The starting design was an antibody Fv modelled against a phage terminase small subunit from Mycobacteriaceae (possibly one domain of it). Its VH loops covered the target's N-terminus and a helix end, while VL sat beside a neighbouring loop. All structures and effects on binding described here came from computation rather than experiment.

Target: MKKSPMPPKLGESGRALWRQVAEEFAIDEHERLVLVRACRTLDLIDQLQAVVDREGLIAESSQGSRAHPALTEMRQQQLVLVRLLKTLRLEFGEQQQAKPTTLRSVGA

Starting design: VH: QVQLQESGPGLVKPSETLSLTCSVSGASDSYNGVIWIRQPAGKGLEWIGRFSYSGRTKYNPSLRSRVTMSVDTSKNQFSLKLTSVTAADTAVYYCARLLSRLPITYLIDYWGQGTLVTVSS VL: DIQMTQSPATLSASVGDRVSITCRASQSISDYLAWYQQKPGKAPKLLIYKASTLQSGVPSRFSGSGSGSEFTLTISSLQPDDFAIYYCQQSKSSLLTFGQGTKVEIK

Here is the predicted structure of the unmutated complex.
């Protein structure tokens, strides 16, 4: 029986999510494709957070101040991530231990 | 159809090591998830240890200091060792297939017939 | 650990009766619950997973219901083959836990 290989080019968060799921559970090919997308989405969220950390929450332009566009995209990607995890019916008990107010369940 | 069969000595002396082997055959075998479970006479079920899908072991904390498990994947044979046994370890020992699979999660779908191990001098 | 408590411990019933067994989890386990049947001298056999899905080959007189922390196994018309011990098991946590069992015996 063959373990699913980790996809290339995952960042630290994507690799952690992959290991948490693929080491513990058997996944078939369509579930694998969804998991790959979830891992990449998580890494994208990290990249967007890094932009905000570097550039601040407010973007300045000749037309005034507004929320940094990365914040808006981050929110959209978080919604995508939740949907992908619901598709897999993953529940994050360990993630709950790390953050007291984070989403606790996906489907059921 | 998956079949699991336990084998090993039925009698073990106190303070010695209980050793059992589980042979798995009849594979639809997308994975090597095996769990060991024991049942003392007239009592409930207690898991002993299991393999993750990737082959990592996890043991019941109450037994962890005395349990080792190993696998020979080329033969689909799974071994259990429990050291320093006492009469409290007398039980029927089952090996079983543990599904750890989305969305089913942790499910035991096939059980071996069980083997009685008696700890007695 | 997630503790599983079954009730009743023993249930006396006649052929044809409708019987129900309750299993309660110490915390929410969503629908990650399995039921097993064990006849004397035999290994347990899986009946129901995901709280309500029948395993292949299990007679339709068996049904499961519930979610969260309270679950019920129902046998709609008890048959002679159904006198056995029934166990629930939470299937959510990798630290598997079982109920203590419910013996269904002939009245």
């Amino acid at each position: 029986m063959k373990k699913s290989p980790m996809p290339p080019k995952l960042g630290e968060s994507g690799r952690a999510l992959w290991r948490q799921v693929a080491e513990e559970f058997a996944i078939d090919e369509h579930e694998r494709l969804v998991l790959v997308r979830a891992c990449r989405t998580l890494d994208l969220i990290d990249q967007l957070q890094a932009v905000v950390d570097r550039e601040g929450l407010i973007a300045e332009s000749s037309q005034g101040s507004r929320a940094h566009p990365a914040l808006t995209e981050m929110r959209q990607q978080q919604l995508v991530l939740v949907r992908l995890l619901k598709t897999l019916r993953l529940e994050f008990g360990e993630q709950q231990q790390a953050k007291p107010t984070t989403l606790r369940s996906v489907g059921a | 159809q998956v079949q699991l069969q336990e084998s090993g000595p039925g009698l073990v002396k106190p303070s010695e090591t209980l050793s059992l082997t589980c042979s798995v055959s009849g594979a639809s075998d997308s994975y090597n998830g095996v769990i060991w479970i024991r049942q003392p006479a007239g009592k409930g079920l207690e898991w002993i240890g299991r393999f993750s899908y990737s082959g990592r072991t996890k043991y019941n904390p109450s037994l962890r200091s005395r349990v080792t498990m190993s696998v020979d994947t080329s033969k689909n044979q799974f071994s259990l060792k429990l050291t320093s046994v006492t009469a409290a370890d007398t039980a029927v020992y089952y090996c079983a297939r543990l599904l750890s699979r989305l969305p089913i999660t942790y499910l035991i779908d096939y059980w071996g017939q069980g083997t009685l191990v008696t700890v007695s001098s | 650990d997630i503790q599983m408590t079954q009730s009743p411990a023993t249930l006396s019933a006649s052929v044809g009766d409708r019987v129900s067994i309750t299993c309660r989890a110490s915390q929410s386990i969503s629908d990650y619950l399995a039921w097993y049947q064990q006849k004397p001298g035999k290994a347990p056999k899986l009946l129901i997973y995901k709280a309500s899905t029948l395993q292949s080959g299990v007679p339709s007189r068996f049904s499961g219901s519930g979610s969260g922390s309270e679950f019920t196994l129902t046998i709609s018309s008890l048959q002679p083959d159904d006198f056995a011990i029934y166990y629930c098991q939470q299937s959510k946590s990798s630290l598997l836990t079982f109920g203590q069992g419910t013996k269904v015996e002939i009245k």

Numbering is sequential along each chain, and residues without a VH or VL label are the target's. CDR-H2 faced Glu23 and Glu24, CDR-H3 lay against Phe25, Ala26, Leu88 and Leu90, and CDR-L1 met Arg89. Each round was compared with the parent sequence, the best design up to then.

As a variant of the starting design, VH L102W/VL Y32R was a weaker predicted binder. It could not be placed reliably. VH Leu102 had nestled against Phe25, Leu88 and Leu90, where tryptophan may have been too bulky, and VL Tyr32 had hydrogen-bonded to the Arg89 backbone.

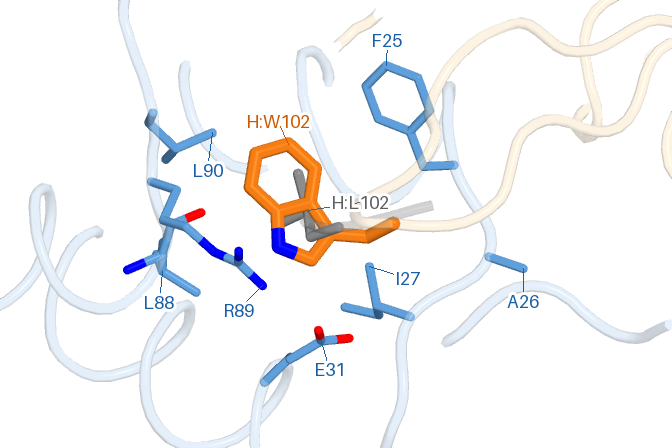
VH L102W near Phe25, Leu88 and Leu90, with the old side chain gray, the new one orange and target residues blue. These views use one predicted model apiece and draw its polar contacts as dashes; the discussion ignores those that don't recur across predictions.

Round 2 evaluated VH Y31H/VL Y32R, which was predicted to bind about as strongly as the parent sequence. The pose shifted, and VH His31 lost the tyrosine's contacts with Met1 and Ala26. VL Arg32 kept the backbone bond to Arg89 despite their like charges, making tryptophan the likelier problem in round 1.

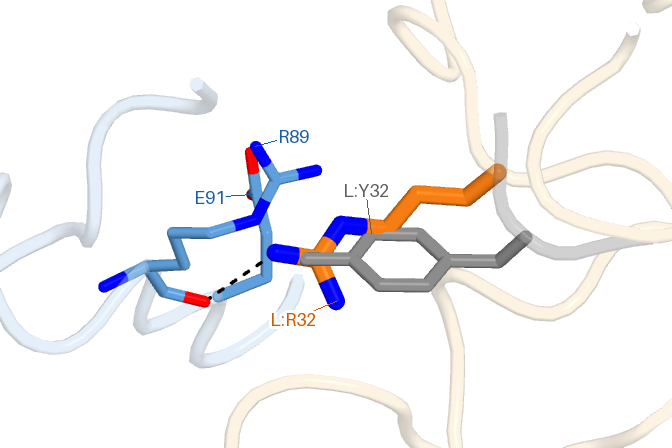
VL Y32R with Arg89 and Glu91.

For VH P103A/VL Y32F, predicted binding was higher. VH Pro103 had rested against Arg89, whereas alanine hydrogen-bonded to it through its backbone. VL Phe32 gave up the tyrosine's bond but lay against Arg89 and the Ser105–Gly107 tail, which VL Ser30 also reached. This became the parent sequence.

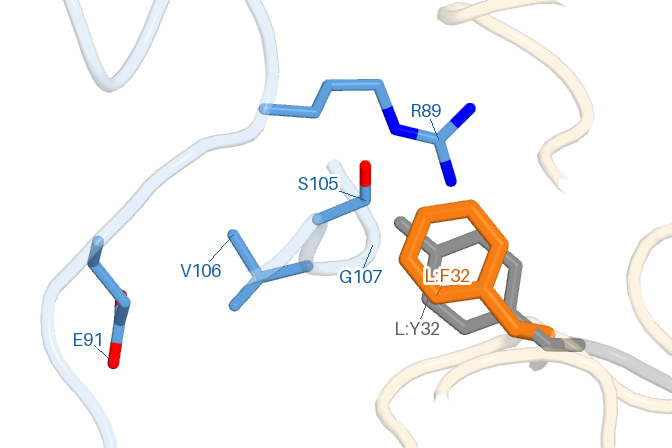
VL Y32F with Arg89, Glu91 and Ser105–Gly107.

VH Y31K/R101S rendered the binder no more or less sticky in the model. Position 31 lost its Ala26 contact, and position 101 traded a salt bridge with Asp28 for glancing contact with Phe25 and Ala26. VL Ser30 left the tail and bonded to Arg89. Neither replaced side chain seemed essential.

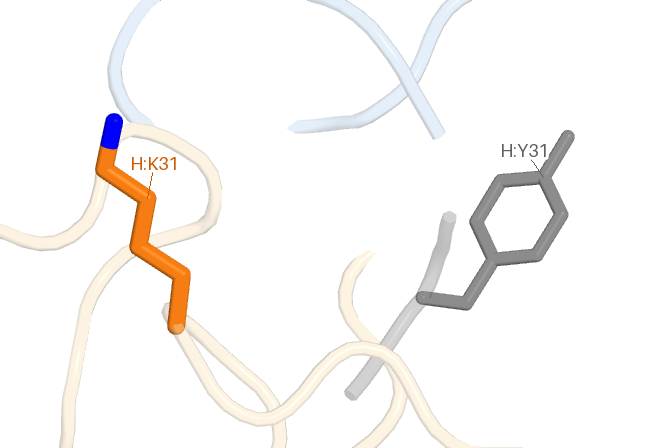
VH Y31K, with the old binder laid onto the new pose and no target residue close enough to draw.

VH Y31K/G55W was a far weaker predicted binder, with no dependable pose. Since the lysine had just been tolerated, suspicion fell on the tryptophan. VH Gly55 had made no lasting contact, but CDR-H2 may have needed its small size or backbone freedom.

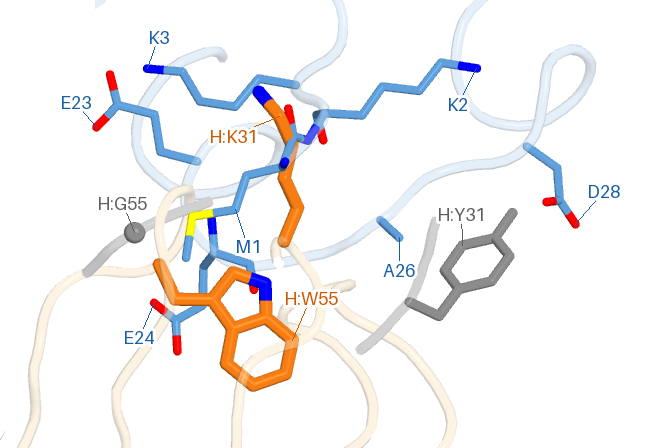
VH Y31K/G55W laid onto the earlier pose, near Met1–Lys3, Glu23, Glu24 and Ala26.

Round 6 evaluated VL F32Y, which was expected to bind as strongly as the parent sequence. The restored tyrosine kept the tail contacts and hydrogen-bonded to Arg89 and the Val106 backbone. With either ring serving, the round 3 gain probably owed more to VH Ala103.

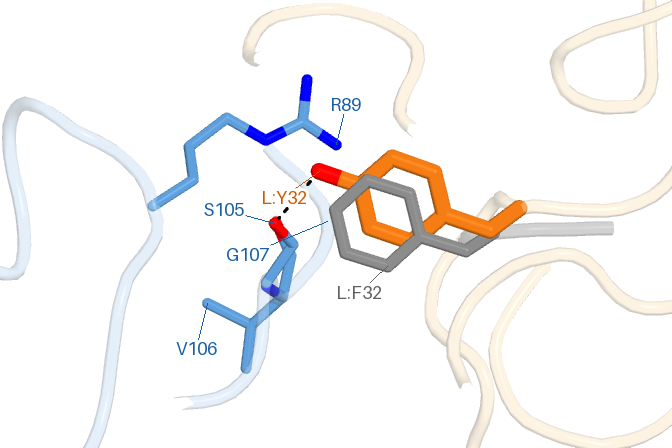
VL F32Y with Arg89 and Ser105–Gly107.

For VH R56Y, predicted binding was steady. Tyrosine stayed against Glu23 and hydrogen-bonded to it, while the arginine's salt bridge with Glu24 and the tail contacts of VL Ser30 disappeared. A neutral donor apparently sufficed here.

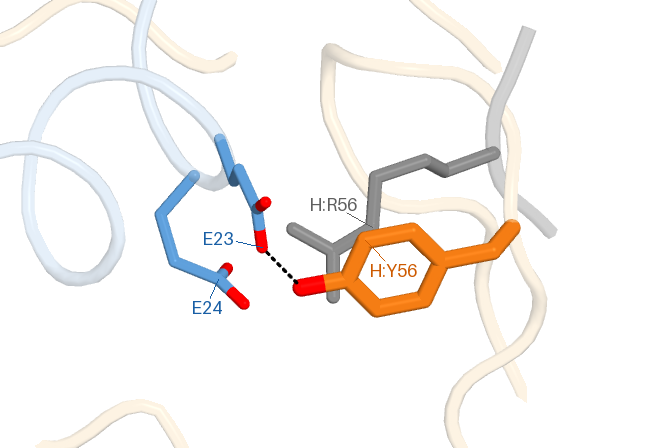
VH R56Y with Glu23 and Glu24.

VH S52D left the modelled binder about as sticky as before. The serine had held no consistent contact in the parent sequence, and aspartate brought negative charge near Glu24. The pose shifted, perhaps easing that repulsion, and VH Tyr53 replaced VH Ser54 against Lys3.

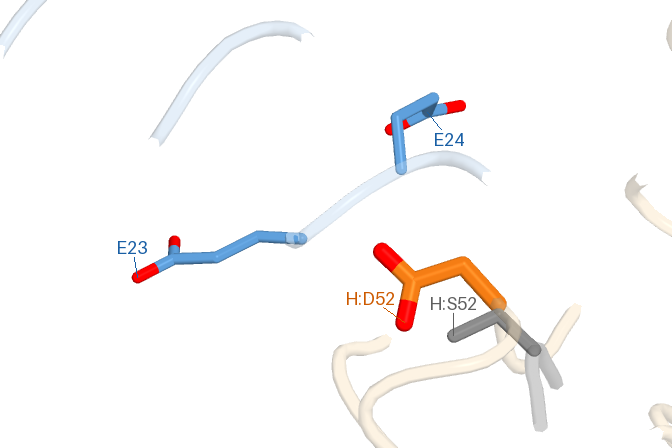
VH S52D with Glu23 and Glu24.

As a variant of the parent sequence, VH R50K/VL S94G was a stronger predicted binder. Lysine preserved the salt bridge with Glu24, while glycine gave up the serine's faint touch on that residue. VH Tyr53 gained Lys3, and VL Ser30 lost the tail. These contacts did not clearly explain the gain, and both changes were carried forward together.

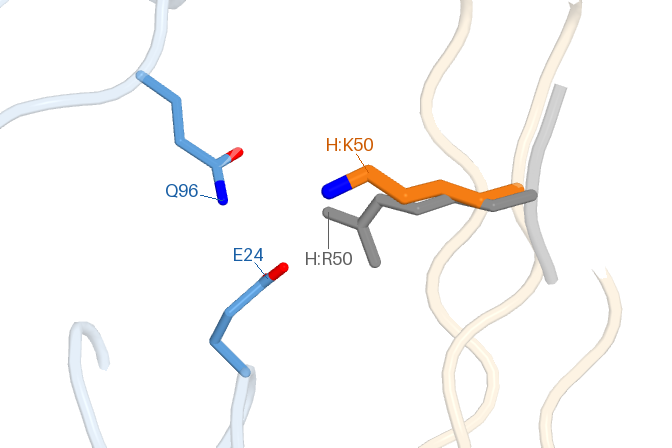
VH R50K with Glu24 and Gln96.

Round 10 evaluated VH S54H/Y106I, which was predicted to bind far more weakly. No trustworthy pose emerged. VH Ser54 had touched Lys3 and bonded to the Glu23 backbone, while VH Tyr106 had bonded to Glu24 and leaned on Phe25. Histidine may have crowded the first site, and isoleucine lacked the hydroxyl for the second.

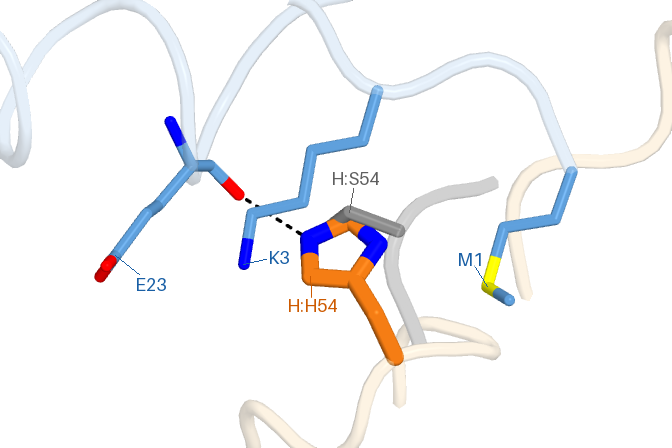
VH S54H with Met1, Lys3 and Glu23.

For VH Y53E/VL D31Y, predicted binding was much lower. The complex could not be modelled with confidence. VH Tyr53 had spanned Lys2, Lys3, Phe25 and Ala26, and VL Asp31 had formed a salt bridge with Arg89. The pair removed both interactions and put an acid near Glu23 and Glu24, any of which could have mattered.

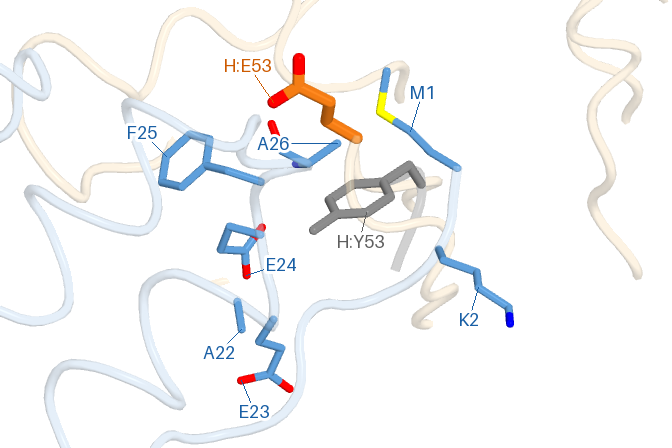
VH Y53E with Met1, Lys2 and Ala22–Ala26.

VH S52F/S100Y made the binder far less sticky in the prediction, leaving its placement uncertain. VH Ser52 had only grazed Glu23, but VH Ser100 had sat against Phe25 with a backbone-to-backbone bond to Ala26. Two aromatic rings plausibly overfilled this close approach.

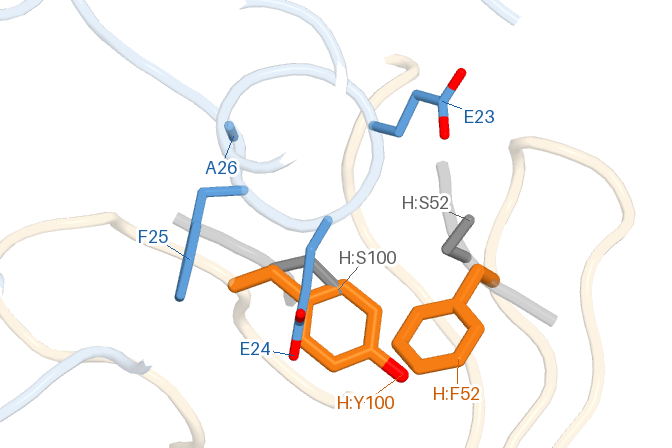
VH S100Y and S52F with Glu23–Ala26.

VH S100L/VL G94T was a much weaker predicted binder, again without a reliable pose. VL Gly94 had made no regular contact, although threonine could have altered its loop. A second setback involving a larger VH residue 100 suggested limited room beside Phe25, without isolating the cause.

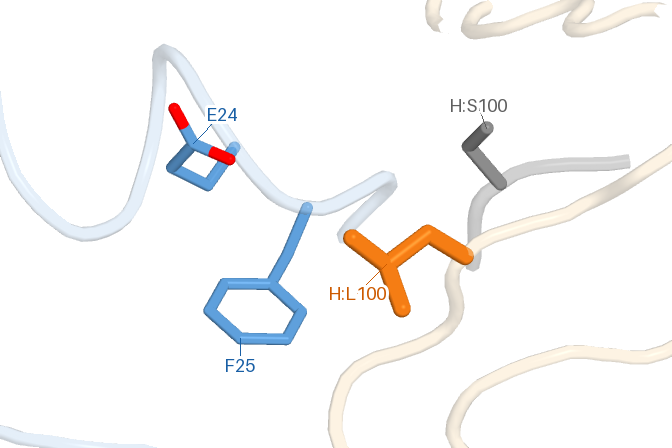
VH S100L with Glu24 and Phe25.

Round 14 evaluated VH S52K/L102H, which was expected to bind far more weakly. It found no convincing pose. VH Leu102 had filled a largely hydrophobic patch of Val21, Phe25, Ile27, Glu31, Leu88 and Leu90, a likely poor fit for polar histidine. Lysine's length at position 52, beside Glu23, could also have contributed.

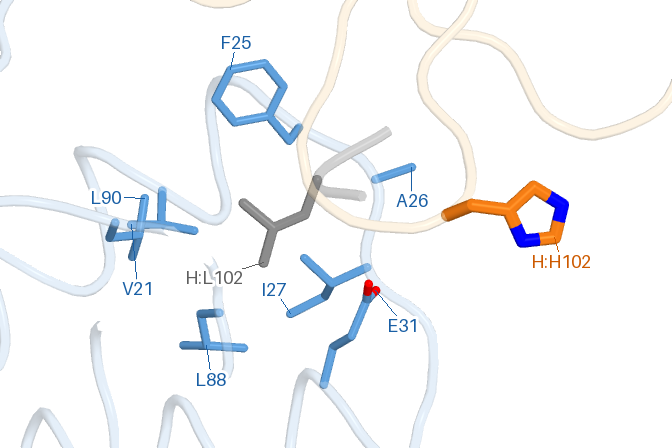
VH L102H laid onto the earlier pose, among Val21, Phe25, Ile27, Leu88 and Leu90.

For VH T105R, predicted binding was higher. Arginine kept the threonine's contact with Phe25 and added a hydrogen bond to the Arg89 backbone, although VH Arg56 left Glu23. Its long stem and donor tip apparently let it bridge both parts of the site. This became the parent sequence.

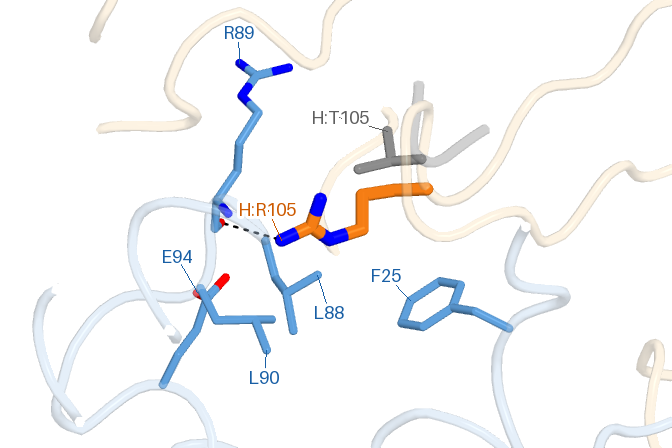
VH T105R with Phe25, Leu88–Leu90 and Glu94.

VH D29S left predicted stickiness essentially unchanged. The aspartate had just brushed Met1 and serine made no persistent contact, consistent with a peripheral position.

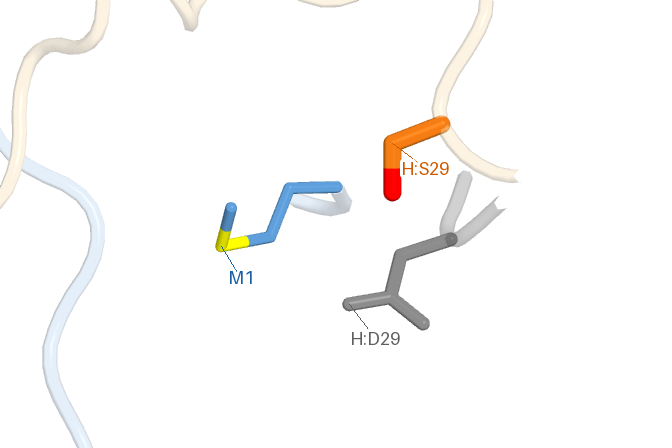
VH D29S with Met1.

As a variant of the parent sequence, VH R105T/VL D31N was a far weaker predicted binder. Threonine kept Phe25 but lost the bond to the Arg89 backbone, and asparagine reduced the Arg89 salt bridge to a hydrogen bond. The drop exceeded the round 15 gain, suggesting that the charge of VL Asp31 mattered too.

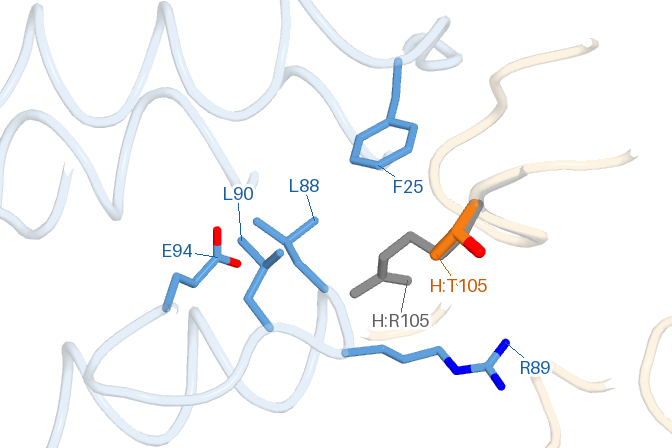
VH R105T with Phe25, Leu88–Leu90 and Glu94.

Round 18 evaluated VH Y31E/VL K50Q, which was predicted to bind as strongly as the parent sequence. VH Glu31 touched Ala26 in place of the tyrosine's contacts and backbone bonds with Met1 and Lys2. VL Gln50 removed a positive charge near Arg89. The effects may have cancelled, or both may have been small.

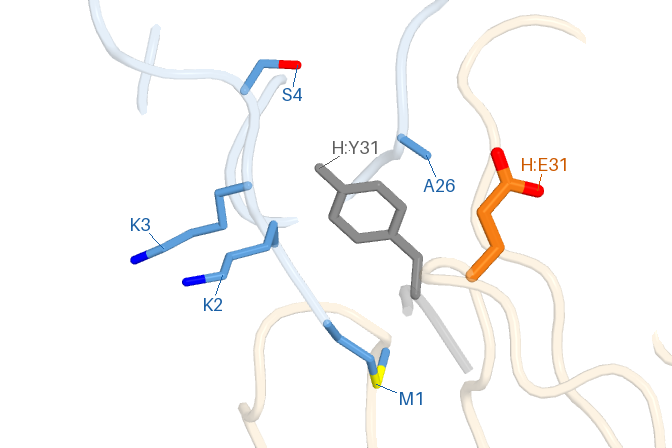
VH Y31E with Met1–Ser4 and Ala26.

The best design was the round 15 sequence, carrying VH R50K/P103A/T105R and VL Y32F/S94G. It was predicted to bind far better than the start, with a moderately confident interface.

Final design: VH: QVQLQESGPGLVKPSETLSLTCSVSGASDSYNGVIWIRQPAGKGLEWIGKFSYSGRTKYNPSLRSRVTMSVDTSKNQFSLKLTSVTAADTAVYYCARLLSRLAIRYLIDYWGQGTLVTVSS VL: DIQMTQSPATLSASVGDRVSITCRASQSISDFLAWYQQKPGKAPKLLIYKASTLQSGVPSRFSGSGSGSEFTLTISSLQPDDFAIYYCQQSKSGLLTFGQGTKVEIK

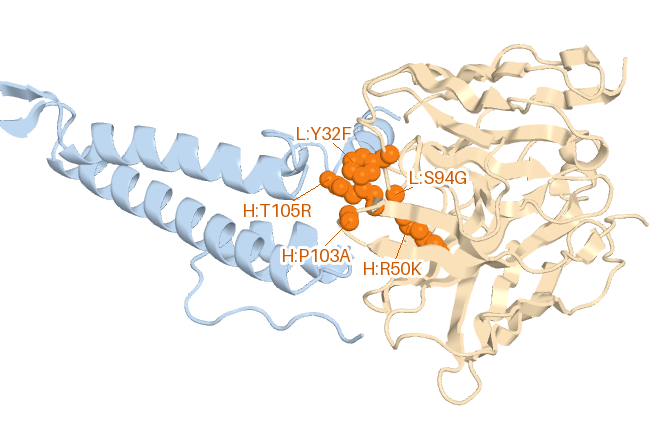
The final complex, with the target pale blue, the binder pale orange and side chains differing from the start as orange spheres.

Overall, the predictions favored a binder anchored around Phe25 and Arg89. In CDR-H3, that meant leucine at VH 102 for the hydrophobic patch, a small serine at 100 bonded to Ala26, alanine over proline at 103, arginine at 105 reaching the Arg89 backbone, and tyrosine at 106 against Glu24 and Phe25. CDR-H2 did best with Tyr53 followed by compact Ser54 and Gly55. On VL, Arg89 was best met by an acid at 31, with either phenylalanine or tyrosine at 32. VH 29, 31 and 56 were more forgiving, and contacts with the target's tail appeared dispensable. The predictions argued against added bulk at VH 52, 54, 55 and 100, replacing VH Leu102, Tyr53 or Tyr106, and neutralizing VL Asp31, though these warnings rested on paired changes.